The target, Peptidase M15: MAGDQFLNATLEVKRKFIRRKAGEMGLTVTSEYRNDPNSFHGKNRAIDVAGAPAAMARFFRAFEPLAREKKGVRELFYDPVGAWDNFQRIPPVGGHSDHVHIAFDPPPTSS

The starting nanobody (VHH): EVQLVESGGGLVQAGGSLRLSCVASGINISEEQLAWYRQPPGNERDWVATIDTGWISYADSVKGRFTVSRDNAKNTLYLQMNSLEPEDTATYYCWDVYTDIWGQGTLVTVSS

Modelled complex:
């Protein structure tokens, strides 16, 4: 999915694409919704995936352009490989050595 | 052919220090994202530290005690381990993220 296609997709389409990419890489979705209204998981805007380190690294790299280029990935965390928050590369945030966390935005409200 | 070969493991008393080496061939480590992992006896591999262009990061359990570095002229990654504890006993592996190549590992045993 091209960057602009992801950016403009509905949250449901974004979740489906993320789940599909995870499955293609042999990763298991380990979390989506949590009863935590102050988190992106509580807003159903985050997915955690887990599997082999190489597969998690590939997943992180695949979504990295969408975080870097402001194309709808708000957070992308995997401690062994890196972290992106609010479209900025940041130091790894901790607590993400055994999974990749990806949080995503709804489509923009104006064209 | 990409290869990573770890060395420097051994038996050390608690409180001691060791330096592990990971010699790379077939890649230029100055351009790679490289990590140290460890596998305690009977457990899964755990992330220890990563060195990338511009960033070095450590697992909480080793922060302040372990230091990653590289010597580009020798194409070698290092892990300096200080203040070793029995819980640091493990086989230590280096991993090149881009190529998904692991070394064979080097055993560190920390005695109390």
């Amino acid at each position: 999915m091209a960057g602009d296609q992801f950016l403009n997709a509905t949250l449901e389409v974004k979740r489906k694409f993320i789940r599909r990419k995870a499955g293609e890489m042999g990763l298991t979705v380990t979390s989506e919704y949590r009863n935590d209204p102050n988190s992106f998981h509580g807003k159903n805007r985050a997915i955690d995936v887990a599997g082999a380190p190489a597969a998690m690294a590939r997943f992180f790299r695949a979504f990295e352009p969408l975080a870097r280029e402001k194309k709808g990935v708000r957070e992308l965390f995997y401690d062994p490989v890196g972290a992106w928050d609010n479209f900025q590369r940041i130091p790894p945030v901790g607590g993400h050595s055994d999974h990749v966390h990806i949080a995503f935005d709804p489509p923009p409200t104006s064209s | 052919e990409v290869q990573l070969v770890e060395s420097g493991g051994g038996l050390v008393q608690a409180g001691g220090s060791l330096r592990l080496s990971c010699v790379a061939s077939g890649i230029n480590i100055s351009e790679e994202q490289l990590a140290w992992y460890r596998q305690p006896p009977g457990n899964e591999r755990d992330w220890v530290a990563t060195i990338d262009t511009g960033w070095i990061s450590y697992a909480d359990s080793v922060k302040g005690r372990f230091t990653v570095s590289r010597d580009n002229a020798k194409n070698t990654l290092y892990l300096q381990m200080n203040s070793l504890e029995p819980e640091d006993t493990a086989t230590y592996y280096c991993w090149d993220v881009y190529t998904d190549i692991w070394g064979q590992g080097t055993l560190v045993t920390v005695s109390s």

The site spans target helix residues P53, A54, A57, R58 and R61, strand residues Y78, V81 and G82, and loop residues D79, P80, R89, P92 and S97. The binder initially meets the helical part mainly through CDR3, and target P80 and R89 to P92 through CDR2.

Numbering is sequential along each chain, and residues belong to the binder unless marked as the target's. All structures and binding outcomes here are predicted, not measured.

## Step 1: positions 50 and 100

In short, the prediction for T50W+D100Y is far worse than for the starting design. T50 originally rests against target P80 and hydrogen-bonds to its backbone, while D100 lies against target A54. The variant cannot be placed reliably. Its aromatic rings may crowd these close contacts, but either swap could be responsible.

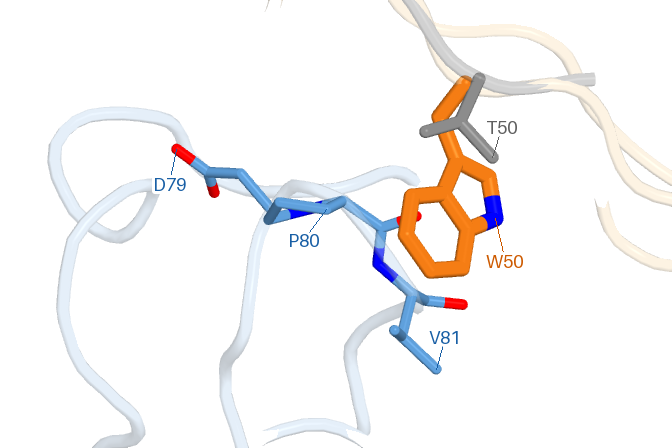
T50W overlaid on the earlier pose near target D79, P80 and V81, with the old side chain gray, the new one orange and target residues blue. The close-ups each come from a single predicted structure, whose polar contacts are dashed; the text counts only contacts that most of the models share.

## Step 2: positions 55 and 98

The predicted affinity of W55F+Y98F roughly equals that of the parent sequence, the best design so far, which stays unchanged. F55 covers target R89, I90 and P91 as W55 does, suggesting that a smaller ring suffices in this pose. F98 only grazes target R61, against which Y98 packs.

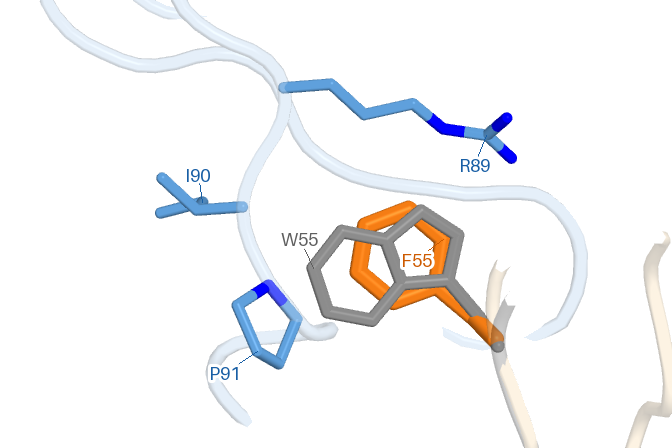
W55F beside target R89, I90 and P91.

## Step 3: positions 33, 98 and 100

With Q33A+Y98F+D100E in place, predicted binding falls sharply. No dependable complex emerges. Alanine cannot reproduce the hydrogen bonds from Q33 to target R61 and the target V81 backbone, and glutamate lengthens the side chain beside target A54. Since Y98F is tolerated in step 2, the other swaps are likelier causes.

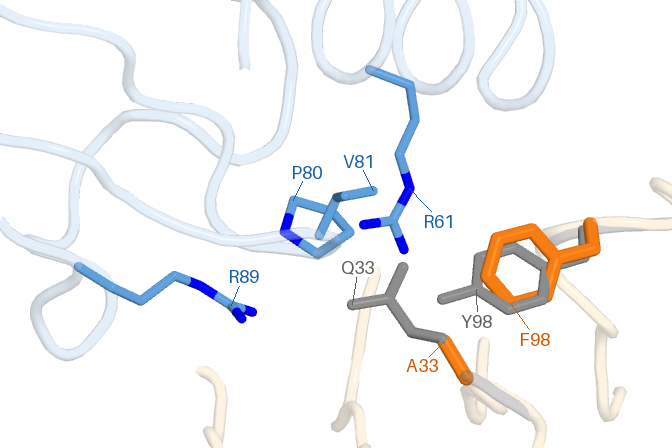
Q33A+Y98F overlaid on the earlier pose, with target R61, P80, V81 and R89.

## Step 4: positions 54 and 57

In the G54E+S57A variant, modelled recognition of the target is far better, and it becomes the parent sequence. G54 has no lasting contact, whereas E54 forms a salt bridge with target R89, which W55 no longer covers. A57 keeps the serine's contact with target P92. The new charge pair plausibly drives the gain, although a methyl group may also suit the nonpolar proline ring.

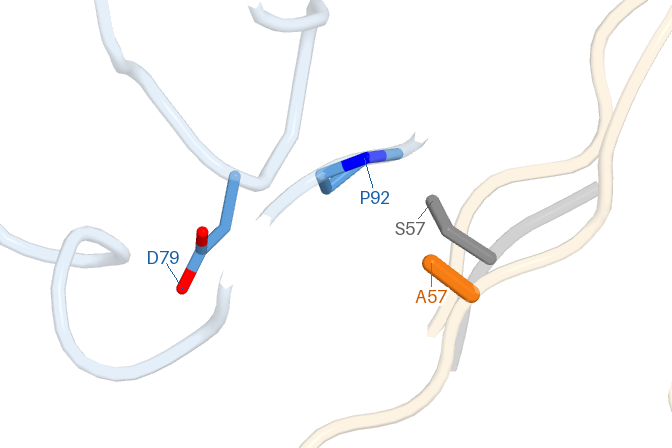
S57A beside target D79 and P92.

## Step 5: positions 29 and 53

In a word, the computed verdict on I29L+T53D is worse. Neither position touches the target consistently, before or after, so the contacts do not explain the loss.

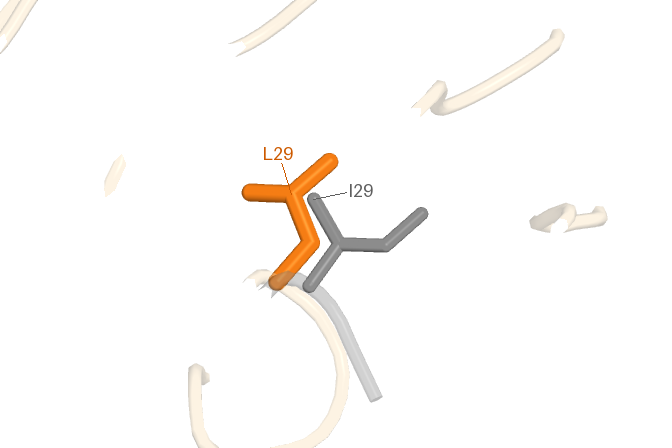
I29L, with no target residue near enough to draw.

## Step 6: positions 54, 57 and 95

The expected affinity of E54L+A57G+W95Y trails that of the parent sequence by a wide margin. Leucine cannot form the salt bridge to target R89, glycine removes the methyl facing target P92, and tyrosine shrinks the ring covering target P53, A54 and A57. With the variant's placement uncertain, any of these may contribute.

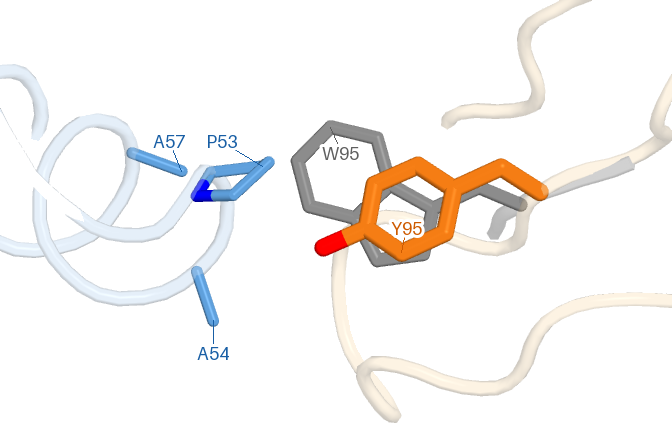
W95Y with target P53, A54 and A57.

## Step 7: positions 50 and 100

With T50N+D100N in place, computed binding drops steeply, and no reliable arrangement is found. In the parent sequence, T50 bonds to the backbone of target P80, while D100 only brushes target A54 and R58. Asparagine may fit poorly at 50 despite being polar, though the lost charge at 100 could also matter.

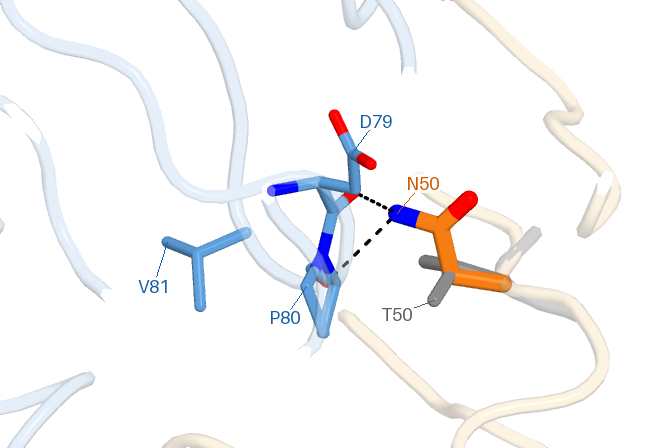
T50N with target D79, P80 and V81.

## Step 8: positions 33 and 53

In the Q33I+T53V variant, predicted recognition is far poorer. Q33 lies against target V81 and bonds to its backbone, but I33 merely skims target P80, V81 and R89. The salt bridge from E54 to target R89 also disappears, while position 53 stays out of contact. Isoleucine branches next to the backbone, which may prevent a close fit.

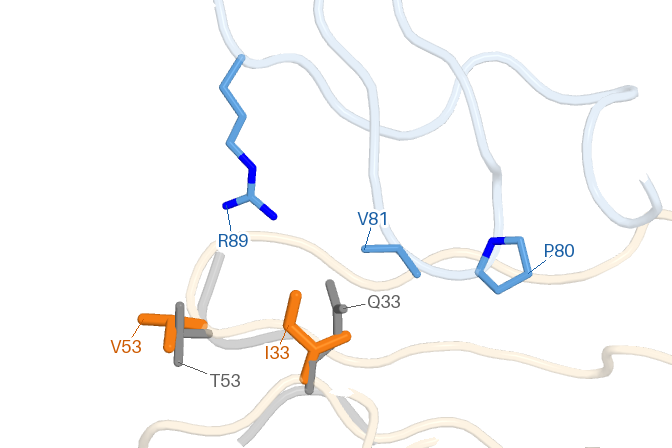
Q33I+T53V with target P80, V81 and R89.

## Step 9: positions 50, 95 and 100

Put briefly, T50L+W95F+D100Y is predicted to be far worse. Leucine lacks the hydroxyl that T50 offers the backbone of target P80, and phenylalanine presents less surface to target P53, A54 and A57. Tyrosine adds bulk near target A54 and R58. The modelled complex is too uncertain to show which matters.

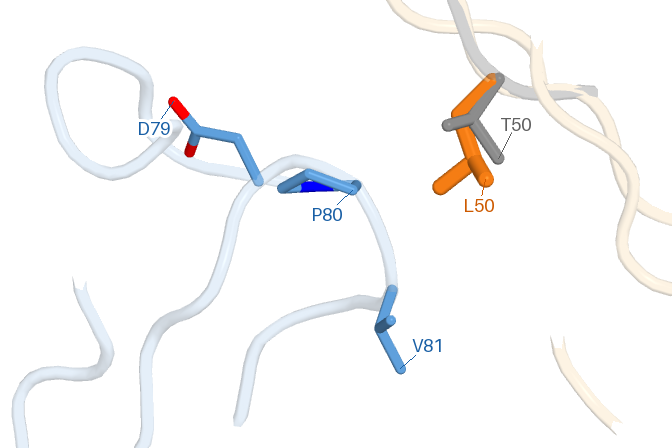
T50L overlaid on the earlier pose, with target D79, P80 and V81.

## Step 10: positions 28, 33 and 98

The predicted affinity conferred by N28D+Q33L+Y98R exceeds that of the parent sequence, and all three swaps carry forward. L33 gives up the backbone hydrogen bond but still packs against target V81, suggesting that nonpolar contact is enough there. R98 newly grazes target R61, and position 28 remains off the interface. No swap can be credited alone.

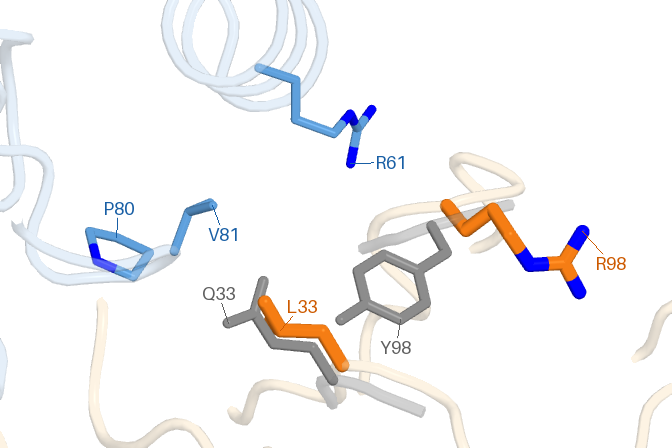
Q33L+Y98R with target R61, P80 and V81.

## Step 11: positions 33 and 97

With L33E+V97E in place, modelled binding falls. Both glutamates form salt bridges with target R61, and E97 sits more firmly against target A57 and V81 than valine does. However, position 33 leaves target V81, and W55 moves from target V81, G82 and P92 to target P91. The added charge pairs apparently do not repay the lost packing.

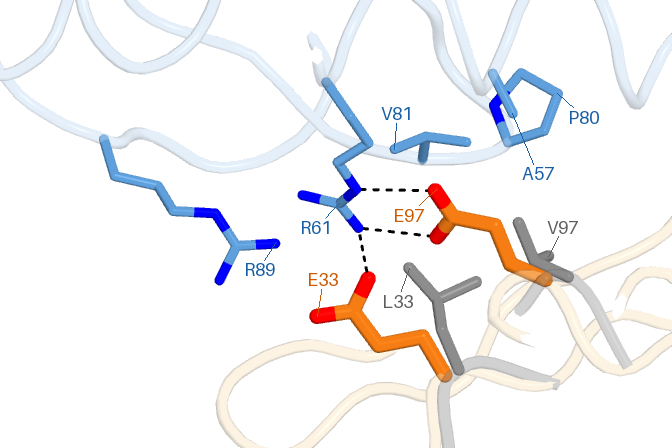
L33E+V97E with target A57, R61, P80, V81 and R89.

## Step 12: positions 33 and 57

In the L33I+A57F variant, computed recognition is much poorer. I33 makes only glancing contact with target P80 and V81, echoing step 8. F57 reaches target D79 as well as P92, but W55 again trades target V81, G82 and P92 for P91. The larger side chain at 57 may displace the tryptophan.

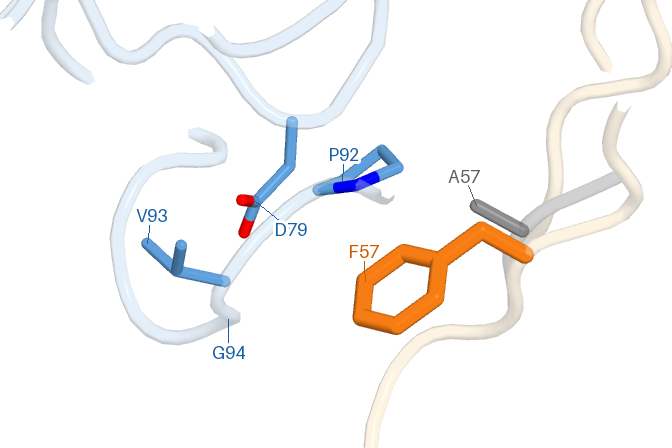
A57F with target D79, P92, V93 and G94.

## Step 13: positions 55, 57 and 97

Summed up, the prediction for W55L+A57S+V97I is far worse. W55 spreads over target V81, G82 and P92, whereas L55 just brushes target R89. S57 retains contact with target P92, and position 97 remains marginal. Loss of the aromatic surface is the likeliest explanation, although it is not tested alone.

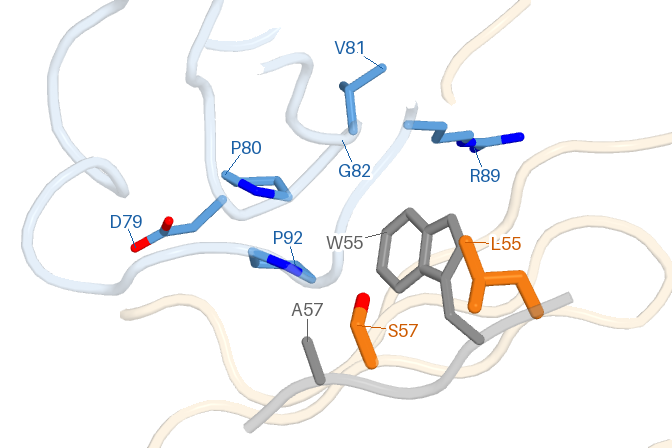
W55L+A57S with target D79, P80, V81, G82, R89 and P92.

## Step 14: positions 33, 57 and 100

The modelled affinity of L33F+A57V+D100M lags far behind that of the parent sequence. The replaced residues rest against target V81, P92 and A54, respectively. Each new side chain is larger, so crowding is plausible, but there is no trustworthy structure to confirm it.

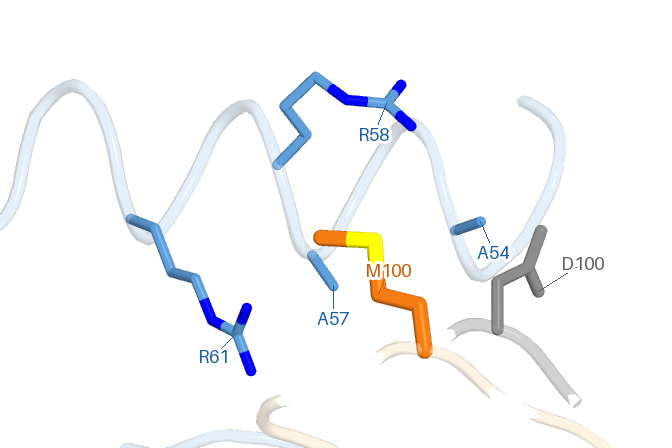
D100M with target A54, A57, R58 and R61.

## Step 15: positions 50 and 98

With T50S+R98D in place, predicted binding rises, and this variant becomes the parent sequence. S50 preserves both the packing and the backbone hydrogen bond at target P80. D98 replaces a positive charge near target R61 with a salt bridge to it. That reversal probably helps, though the smaller serine may contribute.

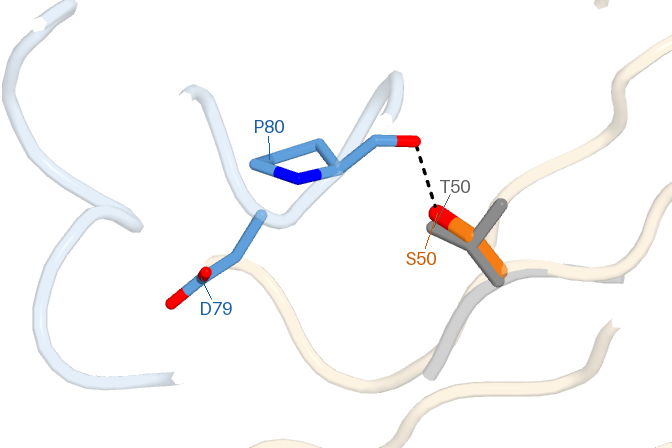
T50S beside target D79 and P80.

## Step 16: positions 33 and 98

In the L33K+D98H variant, recognition is expected to be poorer. K33 touches target V81 and bonds to its backbone, but brings a positive charge close to target R89. H98 loses the salt bridge to target R61, and W55 shifts from target V81, G82 and P92 to I90 and P91. Both swaps appear to weaken the charge match with this site.

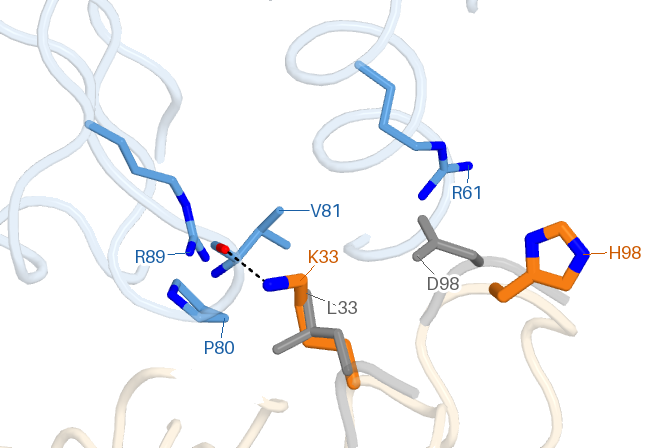
L33K+D98H with target R61, P80, V81 and R89.

## Step 17: positions 57 and 97

In brief, A57L+V97G is computed to be far worse. L57 reaches target V81 in addition to P92, while G97 only skims target A54. Elsewhere, D52 gains a salt bridge to target R61, but L33, Y37 and S50 lose their packing against target V81, P53 and P80, respectively. Such scattered changes suggest that the whole binder shifts.

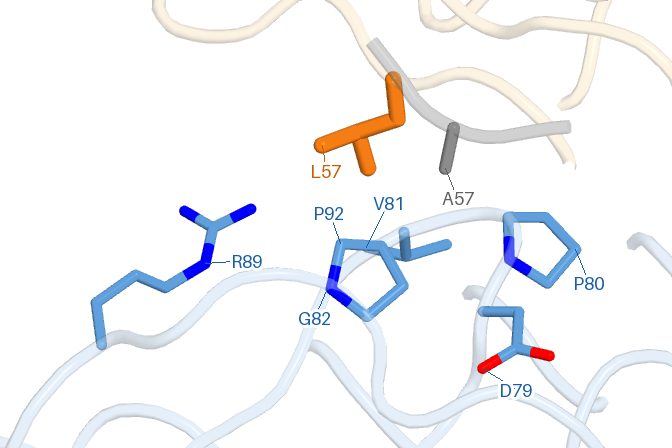
A57L with target D79, P80, V81, G82, R89 and P92.

## Step 18: positions 57 and 97

The predicted affinity of A57D+V97L falls far short of that of the parent sequence. D57 stays against target P92 and pairs with target R89, but E54 loses its own bridge to that arginine. L97 settles against target A57 and V81, while S50 loses packing at target P80 and W55 at target V81. The new contacts seem to come at the expense of existing ones.

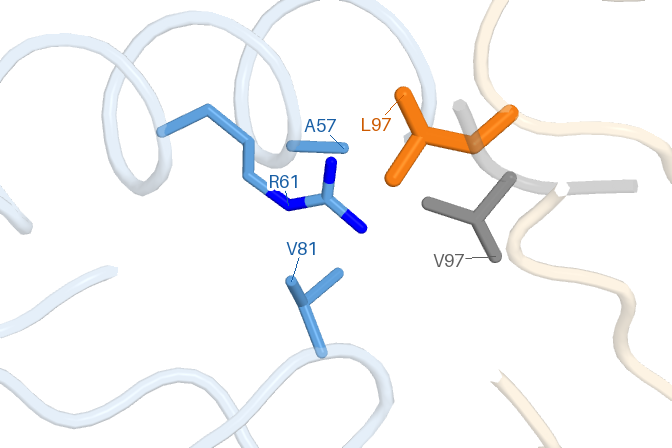
V97L with target A57, R61 and V81.

## Step 19: positions 33 and 52

With L33Y+D52G in place, computed binding declines. Y33 lies against target R61 and V81 and hydrogen-bonds to target R89. Glycine, however, removes the salt bridge from D52 to target R89, and the bridge from E54 goes too. A neutral hydrogen bond is probably a poor substitute for these charge pairs.

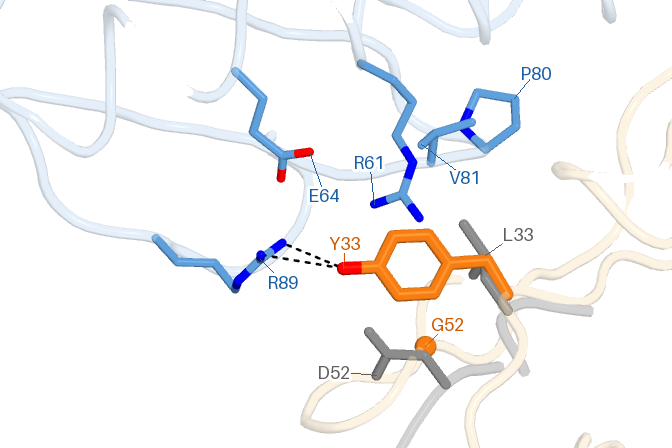
L33Y+D52G with target R61, E64, P80, V81 and R89.

## The resulting design

The best design is the step 15 variant, N28D+Q33L+T50S+G54E+S57A+Y98D relative to the start. It is predicted to bind far better than the starting nanobody, and its interface is modelled with confidence.

Its sequence: EVQLVESGGGLVQAGGSLRLSCVASGIDISEELLAWYRQPPGNERDWVASIDTEWIAYADSVKGRFTVSRDNAKNTLYLQMNSLEPEDTATYYCWDVDTDIWGQGTLVTVSS

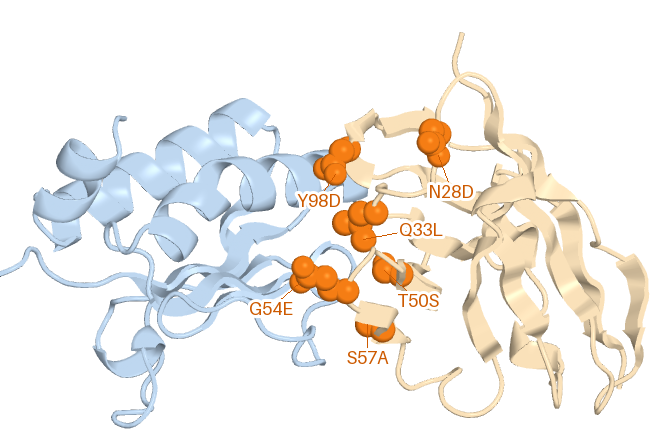
The whole final complex, with the target pale blue, the binder pale orange and side chains that differ from the start as orange spheres.

## What this target wants from a binder

The predictions favor acidic side chains facing the target's arginines: D52 and E54 at target R89, and D98 at target R61. Placement matters, since variants with further acids at 33 and 97, or at 57, gain salt bridges yet disturb other contacts and fare worse.

Around these charges, the models favor close packing. This means leucine at 33 against target V81, a small hydroxyl-bearing residue at 50 for the backbone of target P80, an aromatic ring at 55, and alanine at 57 against target P92. W95 covers target P53, A54 and A57. The framework also contributes, with Y37 and W102 at target P53 and W47 at target D79, P80 and S97.

The predictions disfavor isoleucine or lysine at 33, larger residues at 50 or 57, leucine at 55, and removal of the paired acids. Every variant that replaces W95 or D100 also lacks a reliable complex, so both are best retained. Because swaps are always tested in combination, these preferences for individual positions remain inferences.